A binder for this site on a Clostridium thioredoxin family protein has to cover an aromatic ring and small nonpolar side chains while accommodating the charged and hydrogen-bonding groups around them. Burying the former is generally favorable, whereas stripping water from the latter is costly unless they find new partners. The binder here is a 116-residue nanobody, examined through a ranked series of mutants, each made from the best design so far. All structures and binding outcomes are computational estimates, and none has been measured.

Target sequence: MIKVSVIESIKNLIQDNKLVLLYIYSRQCSVCHALLPKIKFLLKKYPEIKLKVISIDDCTEVAGEFSIFTVPTVMLYINGKEYIRRARFISIEELDKSIERYYKIMFG

Starting nanobody: EVQLVESGGGLVQPGRSLTLSCAASGFSVSINDMGWYRQAPGKQRELVAAISGGSTLYADSVKGRFTISRDNAKNSIYLQMNSLRPEDTALYYCAARLLSIGGSYWGQGTQVTVSS

Predicted starting complex, target first:
């Protein structure tokens, strides 16, 4: 049986796209559920960013591969490399500022 | 130099308990993200438990049985493992993510074998 692992699928996404934002959550995390719609709304400003939402409950190996120690965790990958990582208490305003800086360098 | 040294692994019967210890040097456990991960033969490394600020995170398979804790005076973290099962057999790694420099660091691991 040939099967692409969850980890391999995420790595391919990161390599195949210029800008990828990973959003790591768990199902018991109420803050995570409240934050996700705000992330989706924010990303409307950044059409080149591909969003991938990942539950560690579905694949605990994701936490090992991407060094996740808490949820929510947000990571921005640019050309396959990690440039932003925010965890626990994530300000949409601060995240927006950080994303905007890189986005302008790439497209501005 | 950053170092993480695990100890406390061993062979135990199902239903018994073990406490794993991780002594950290080169950084403070109190202000950084710390955790325990495990890897069984032929499997990928997976989360067991992590502690970040005042929050803890557990894999569903260990909730209610395992407890992560921190001792700032000894610059160490612990994993109390109760009601051990054969599927808990793995090499257990202490891990850290240093917030100031952003790097992830791993110990060499301590083996836990749960067998009749």
């Amino acid at each position: 049986m040939i099967k692409v692992s969850v980890i391999e699928s995420i790595k391919n996404l990161i390599q195949d796209n210029k800008l990828v934002l990973l959003y790591i959550y768990s199902r018991q995390c109420s803050v995570c559920h409240a934050l996700l719609p705000k992330i989706k709304f924010l990303l409307k400003k950044y059409p080149e960013i591909k969003l991938k939402v990942i539950s560690i409950d579905d694949c605990t190996e994701v936490a090992g591969e991407f060094s996740i120690f808490t949820v929510p965790t947000v990571m921005l990958y640019i050309n396959g490399k990690e440039y932003i990582r925010r965890a626990r208490f994530i300000s949409i305003e601060e995240l927006d500022k950080s994303i905007e800086r890189y986005y302008k360098i790439m497209f501005g | 130099e950053v170092q993480l040294v695990e100890s406390g692994g061993g062979l135990v019967q199902p239903g018994r308990s073990l406490t794993l210890s991780c002594a950290a040097s080169g950084f403070s456990v109190s202000i950084n993200d710390m955790g325990w991960y495990r890897q069984a033969p032929g499997k990928q490394r997976e989360l067991v438990a992590a502690i970040s600020g005042g929050s803890t995170l557990y894999a569903d398979s260990v909730k209610g049985r395992f407890t992560i804790s921190r001792d700032n005076a000894k610059n160490s973290i612990y994993l109390q493992m109760n009601s051990l099962r054969p599927e808990d057999t793995a090499l257990y790694y202490c891990a850290a993510r240093l917030l100031s420099i952003g790097g992830s660091y791993w110990g060499q691991g301590t083996q836990v074998t749960v067998s009749s």

Residues are numbered sequentially along each chain rather than by an antibody convention. In the starting model, the nanobody meets the target with its framework and all three complementarity-determining regions (CDRs).

## Mutant 1: D33I/S52I/S104T

Binder Asp33 (CDR1) lies against target Phe69 and forms a salt bridge with target Arg88. Binder Ser52 (CDR2) contacts target Thr70 and hydrogen-bonds to Arg88, while binder Ser104 (CDR3) hydrogen-bonds to target Ser67. The D33I/S52I/S104T change seems to hurt predicted binding severely. The mutant cannot be placed reliably on the target. Replacing two polar partners of Arg88 with hydrocarbon may be responsible, but this comparison cannot separate the swaps.

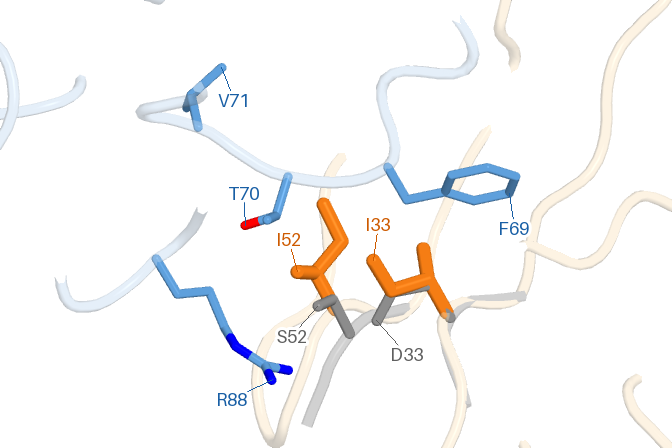
S52I and D33I are laid onto the earlier design's pose near target Phe69, Thr70 and Arg88, with old side chains gray, new ones orange and target residues blue. The close-ups each come from a single predicted structure, whose polar contacts are dashed; the text goes by what most predictions agree on, which may be fewer bonds.

## Mutant 2: A50G

The methyl group of binder Ala50, in CDR2, rests against target Phe69. With A50G introduced, the predicted affinity of the binder for the target falls. The resulting complex is uncertain, but glycine probably leaves a gap beside the ring and loosens the backbone.

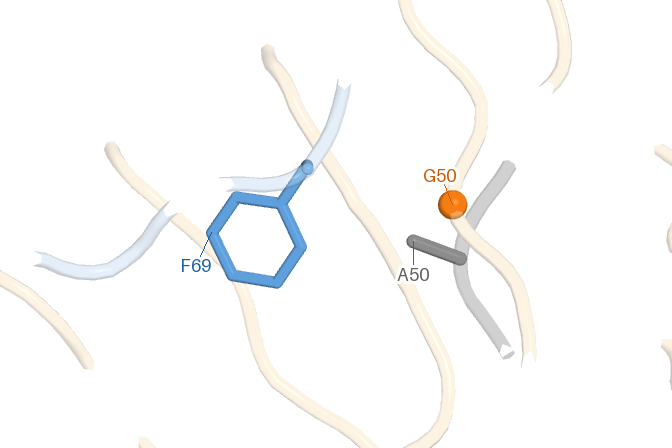
A50G is shown beside target Phe69.

## Mutant 3: G103K

Binder Gly103, in CDR3, has no consistent contact with the target. What is modeled in this case is G103K, and it appears to enhance binding. Lysine finds no lasting partner either, so the contacts do not explain the gain. G103K is carried forward.

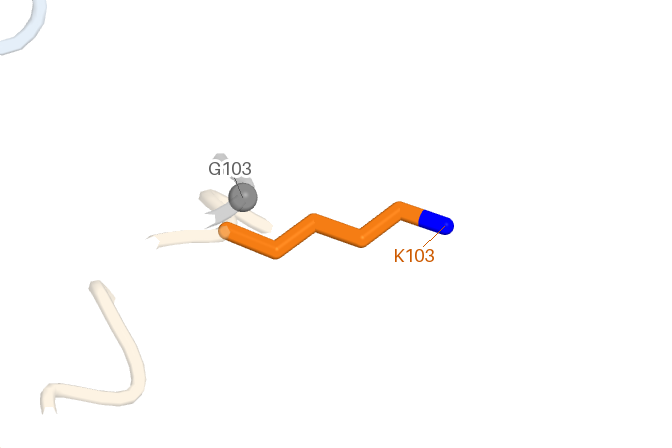
G103K is shown with no target residue close enough to draw.

## Mutant 4: A95L

Binder Ala95, at the base of CDR3, also touches target Phe69. Predicted binding by the A95L mutant trails far behind that of the best design so far. No dependable arrangement emerges, perhaps because leucine occupies space that the ring needs.

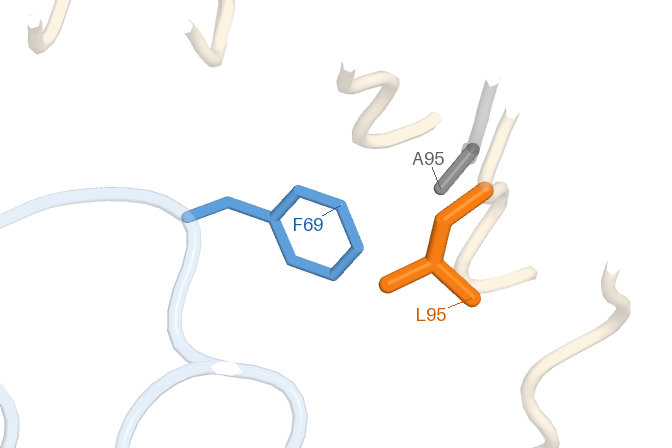
A95L is shown next to target Phe69.

## Mutant 5: L57F

Binder Leu57, in CDR2, sits against target Ile56, Thr70 and Val71. The L57F change seems to do great harm to modeled binding. The new contacts are unresolved. Both side chains are hydrophobic, so the likely problem is shape: a larger, flat ring may fit poorly among these branched target residues.

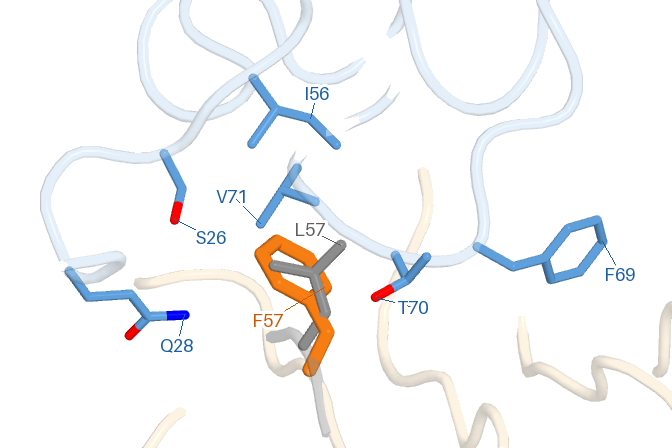
L57F is shown with target residues including Ile56, Thr70 and Val71.

## Mutant 6: R97L

Binder Arg97, in CDR3, contacts target Phe69 and Arg85, despite sharing the latter's positive charge. With R97L introduced, computed affinity drops sharply. The mutant has no well-defined position on the target. Any relief of repulsion is apparently outweighed, possibly by the loss of arginine's reach or its attraction to target Glu82, a salt-bridge partner in the starting model.

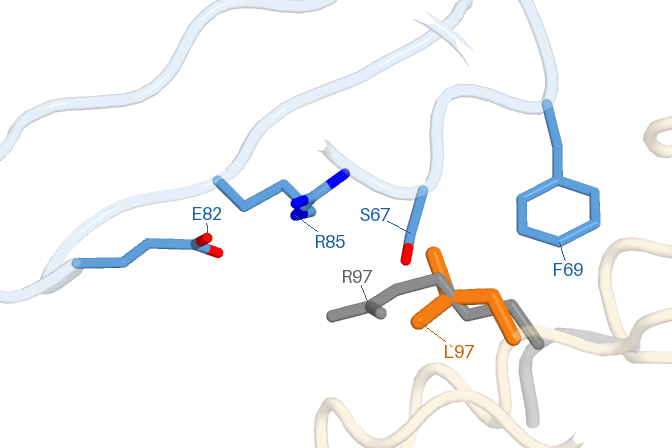
R97L is shown with target Ser67, Phe69, Glu82 and Arg85.

## Mutant 7: S52Q

In the best design so far, binder Ser52 touches target Thr70 and makes a backbone hydrogen bond with target Arg88. The swap modeled here is S52Q, and it appears to impair binding greatly. The bound geometry is uncertain. Glutamine is also polar, so its extra length is the more plausible difficulty.

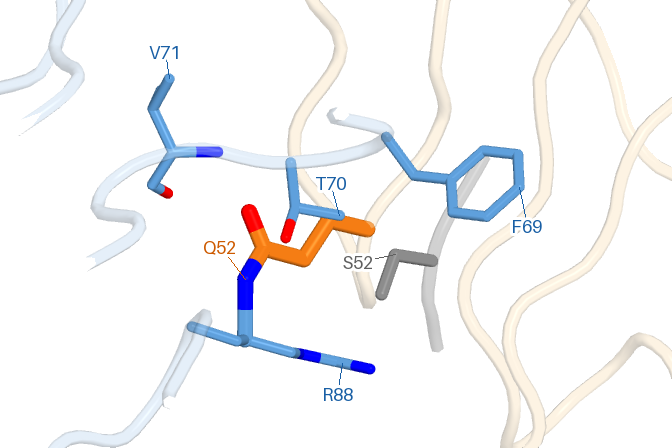
S52Q is shown with target Phe69, Thr70, Val71 and Arg88.

## Mutant 8: D33T/A95G/A96L

Binder Asp33 and Ala95 both contact target Phe69, which binder Ala96 in CDR3 only grazes. Predicted binding by the D33T/A95G/A96L mutant falls far short of that of the best design so far. No trustworthy complex results. The ring's surroundings are probably disrupted, although no single swap can be blamed.

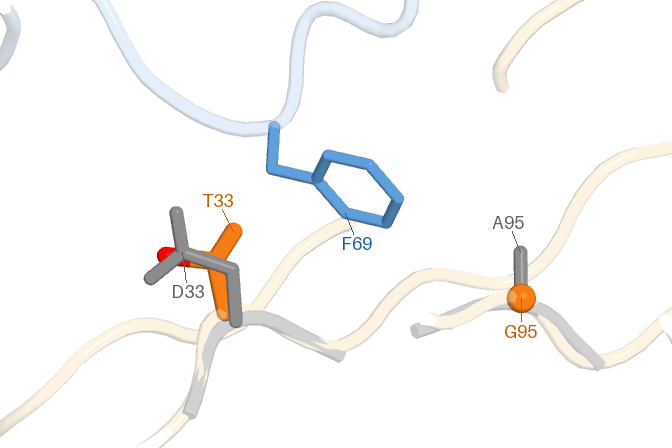
D33T and A95G are laid onto the earlier design's pose beside target Phe69.

## Mutant 9: G35M

Binder Gly35, in CDR1, makes only marginal contact with target Phe69. The G35M change seems to hurt predicted binding badly. The model gives no reliable placement, and one reading is that even a flexible hydrophobic side chain lacks room here.

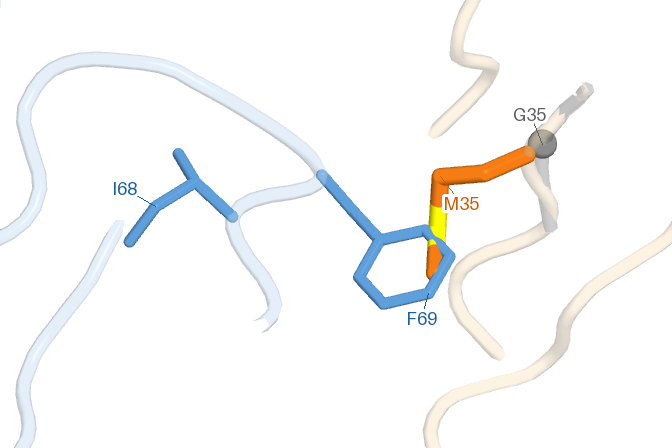
G35M is laid onto the earlier design's pose near target Ile68 and Phe69.

## Mutant 10: G35R

Arginine now replaces the same binder glycine at the edge of target Phe69. With G35R introduced, expected affinity falls steeply. Its contacts cannot be assigned, but arginine may both crowd the interface and bury an unpaired charge.

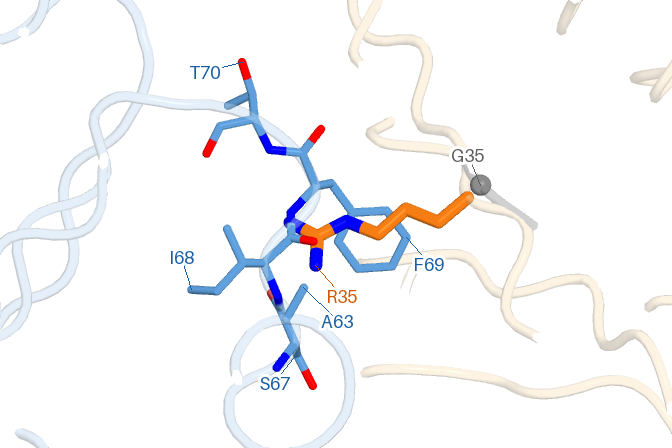
G35R is laid onto the earlier design's pose near target Ala63, Ser67, Ile68, Phe69 and Thr70.

## Mutant 11: G35Y

Tyrosine brings an aromatic ring to where binder Gly35 brushes target Phe69. What is modeled is G35Y, and it appears to weaken binding drastically. No clear binding mode is found. Aromatic rings can stack favorably, but they need space that this position seems to lack.

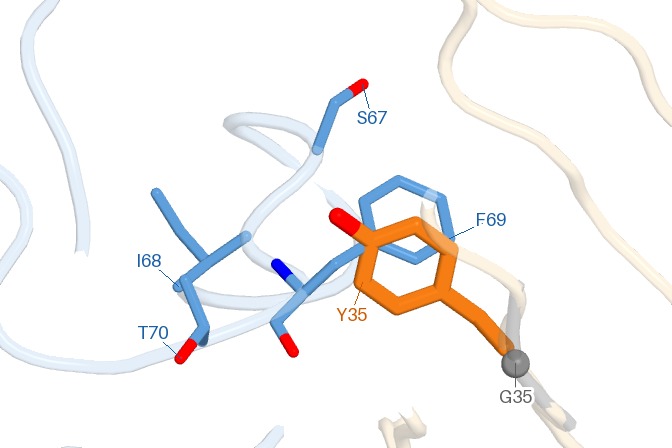
G35Y is laid onto the earlier design's pose near target Ser67, Ile68, Phe69 and Thr70.

## Mutant 12: L57Y

This swap places a hydroxyl-bearing ring where binder Leu57 meets target Ile56, Thr70 and Val71. Computed binding by the L57Y mutant lags far behind that of the best design so far. The complex is poorly defined, and the parallel with phenylalanine suggests that the ring itself is the obstacle.

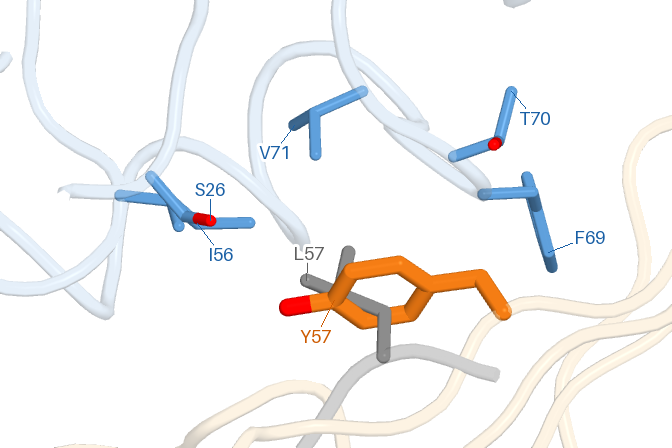
L57Y is shown with target residues including Ile56, Thr70 and Val71.

## Mutant 13: G35F

Phenylalanine puts a wholly nonpolar ring at binder Gly35, which lightly touches target Phe69. The G35F change seems to damage predicted binding heavily. No firm contacts can be identified. Since tyrosine fares similarly, bulk is a likelier cause than polarity.

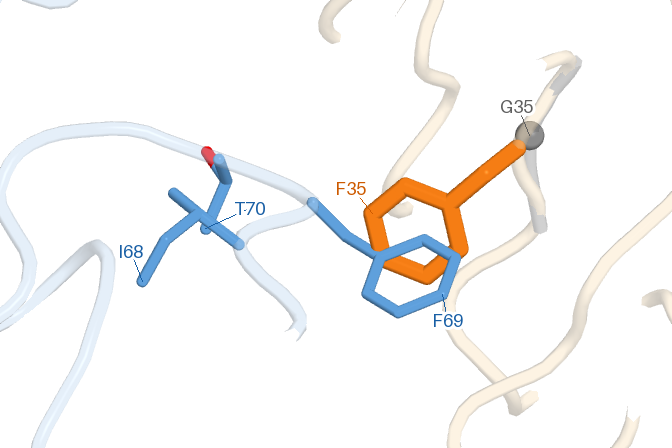
G35F is laid onto the earlier design's pose near target Ile68, Phe69 and Thr70.

## Mutant 14: S104T

Binder Ser104 hydrogen-bonds to target Ser67. With S104T introduced alone, predicted affinity rises. Threonine keeps the hydrogen bond and adds close contact with target Ser67 and Phe69, probably because it retains the hydroxyl while supplying a methyl group. This suggests that the loss in mutant 1 comes from one or both isoleucines, although that mutant also lacks G103K. S104T joins G103K in the best design so far.

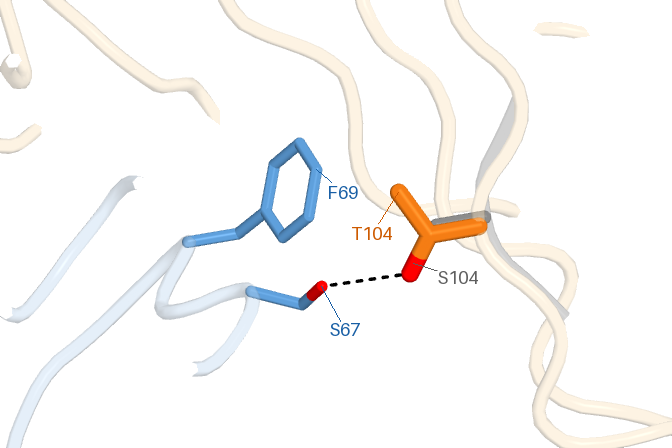
S104T is shown with target Ser67 and Phe69.

## Mutant 15: G35P

Proline offers a compact, cyclic replacement for binder Gly35, at the margin of target Phe69. The swap modeled in this case is G35P, and it appears to impair binding severely. The binder's placement is uncertain. Besides adding volume, proline restricts the backbone and removes its amide hydrogen, which may distort the local fold.

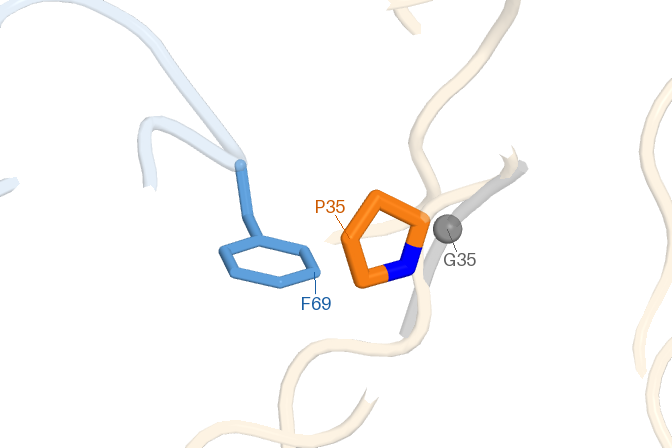
G35P is laid onto the earlier design's pose beside target Phe69.

## Mutant 16: G35F/S52Q/A59N

Binder Gly35 skims target Phe69, binder Ser52 engages target Thr70 and Arg88, and binder Ala59 in CDR2 just reaches target Thr60. Predicted binding by the G35F/S52Q/A59N mutant is far weaker than that of the best design so far. No convincing complex is obtained. G35F and S52Q are each strongly unfavorable alone and could account for the result, leaving the effect of A59N unknown.

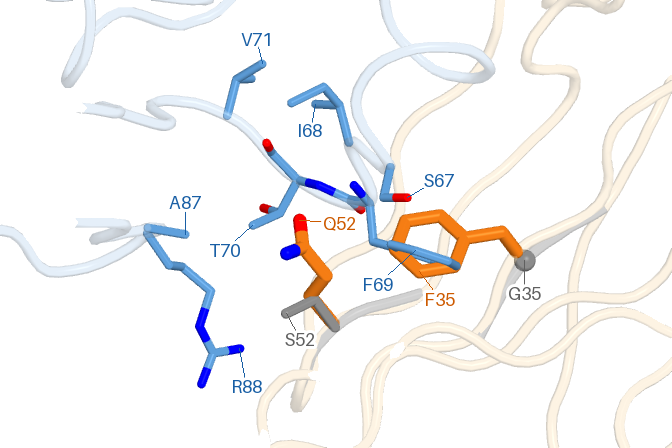
S52Q and G35F are laid onto the earlier design's pose among target residues including Phe69, Thr70 and Arg88.

## Mutant 17: S52R

A long, cationic side chain replaces binder Ser52 beside target Thr70 and Arg88. The S52R change seems to hurt modeled binding greatly. The arginine lies against target Thr70, Ala87 and Arg88, and binder Tyr37 gains a hydrogen bond to the backbone of target Ala63. However, the backbone hydrogen bond with Arg88 disappears. That loss, perhaps with crowding and charge repulsion, may outweigh the added contacts, consistent with the other large residues tried here.

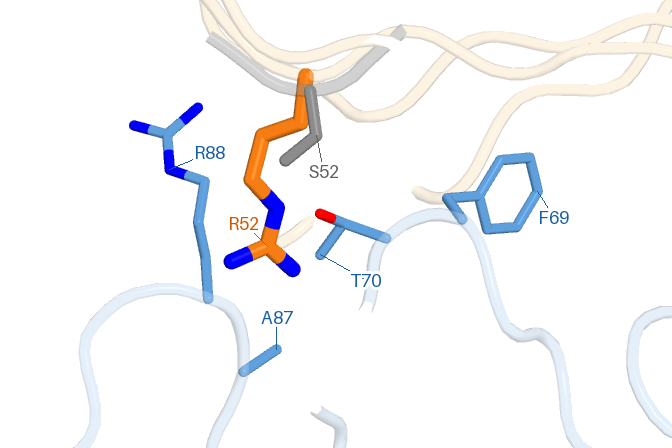
S52R is shown with target Phe69, Thr70, Ala87 and Arg88.

## Mutant 18: I31G/S55T/T56L

Binder Ile31 (CDR1) and Thr56 (CDR2) have no persistent target contacts, while binder Ser55 (CDR2) grazes target Arg88. With I31G/S55T/T56L introduced, computed affinity rises. Binder Thr55 lightly touches target Thr70 as well as Arg88, and binder Gly31 and Leu56 find no regular partners. So small a difference in contacts does not explain the gain, and no swap can be credited alone. All three are carried forward.

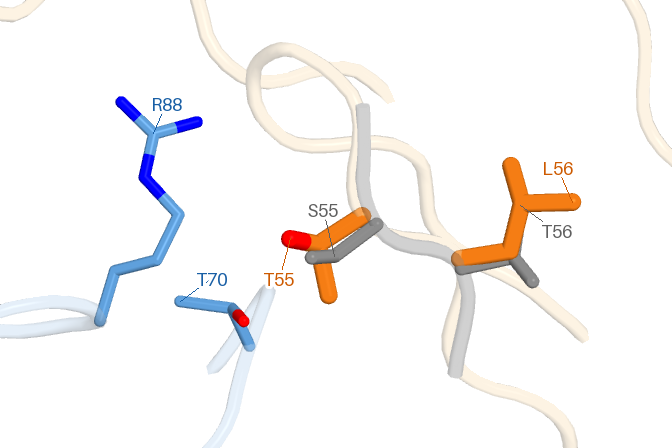
S55T and T56L are shown with target Thr70 and Arg88.

## What the target favors

The best design overall is I31G/S55T/T56L/G103K/S104T. Its interface is modeled with confidence, and its predicted binding is far better than that of the starting nanobody.

Final sequence: EVQLVESGGGLVQPGRSLTLSCAASGFSVSGNDMGWYRQAPGKQRELVAAISGGTLLYADSVKGRFTISRDNAKNSIYLQMNSLRPEDTALYYCAARLLSIGKTYWGQGTQVTVSS

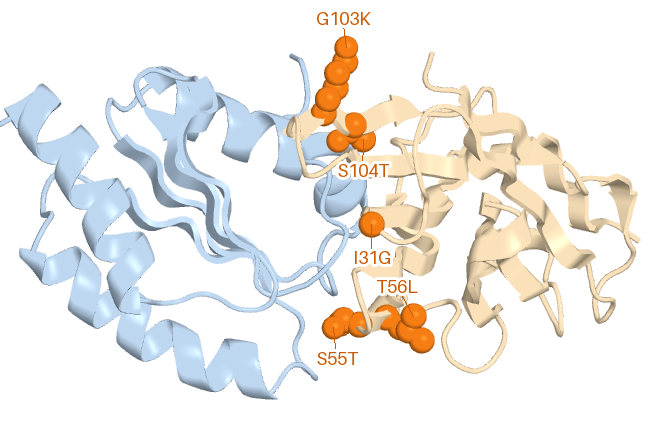
The whole final complex is shown with the target pale blue, the binder pale orange and the side chains that differ from the start as orange spheres.

The predictions favor a binder that surrounds target Phe69 while leaving it room. Binder Gly35, Ala50 and Ala95 appear to provide that space, with Asp33, Tyr37, Arg97 and Thr104 also contacting the ring. Arginine, which pairs with target Glu82 in the final model, is preferred to leucine at binder position 97, and threonine at 104 combines a hydrogen bond with added packing. In CDR2, the predictions favor a small, polar Ser52 beside target Thr70 and Arg88, and an aliphatic Leu57 against target Ile56 and Thr70.

The framework supplies further contacts, although no mutant tests them. Binder Tyr37 hydrogen-bonds to the backbone of target Ile68, binder Glu46 and the backbone of Leu47 to target Thr60, and binder Lys63 to target Gln28.

The predictions disfavor bulky residues or proline at binder position 35, glycine at 50, long side chains at 52, aromatic rings at 57 and leucine at 95. They favor keeping the small residues around target Phe69 and making adjustments toward the edge of the interface.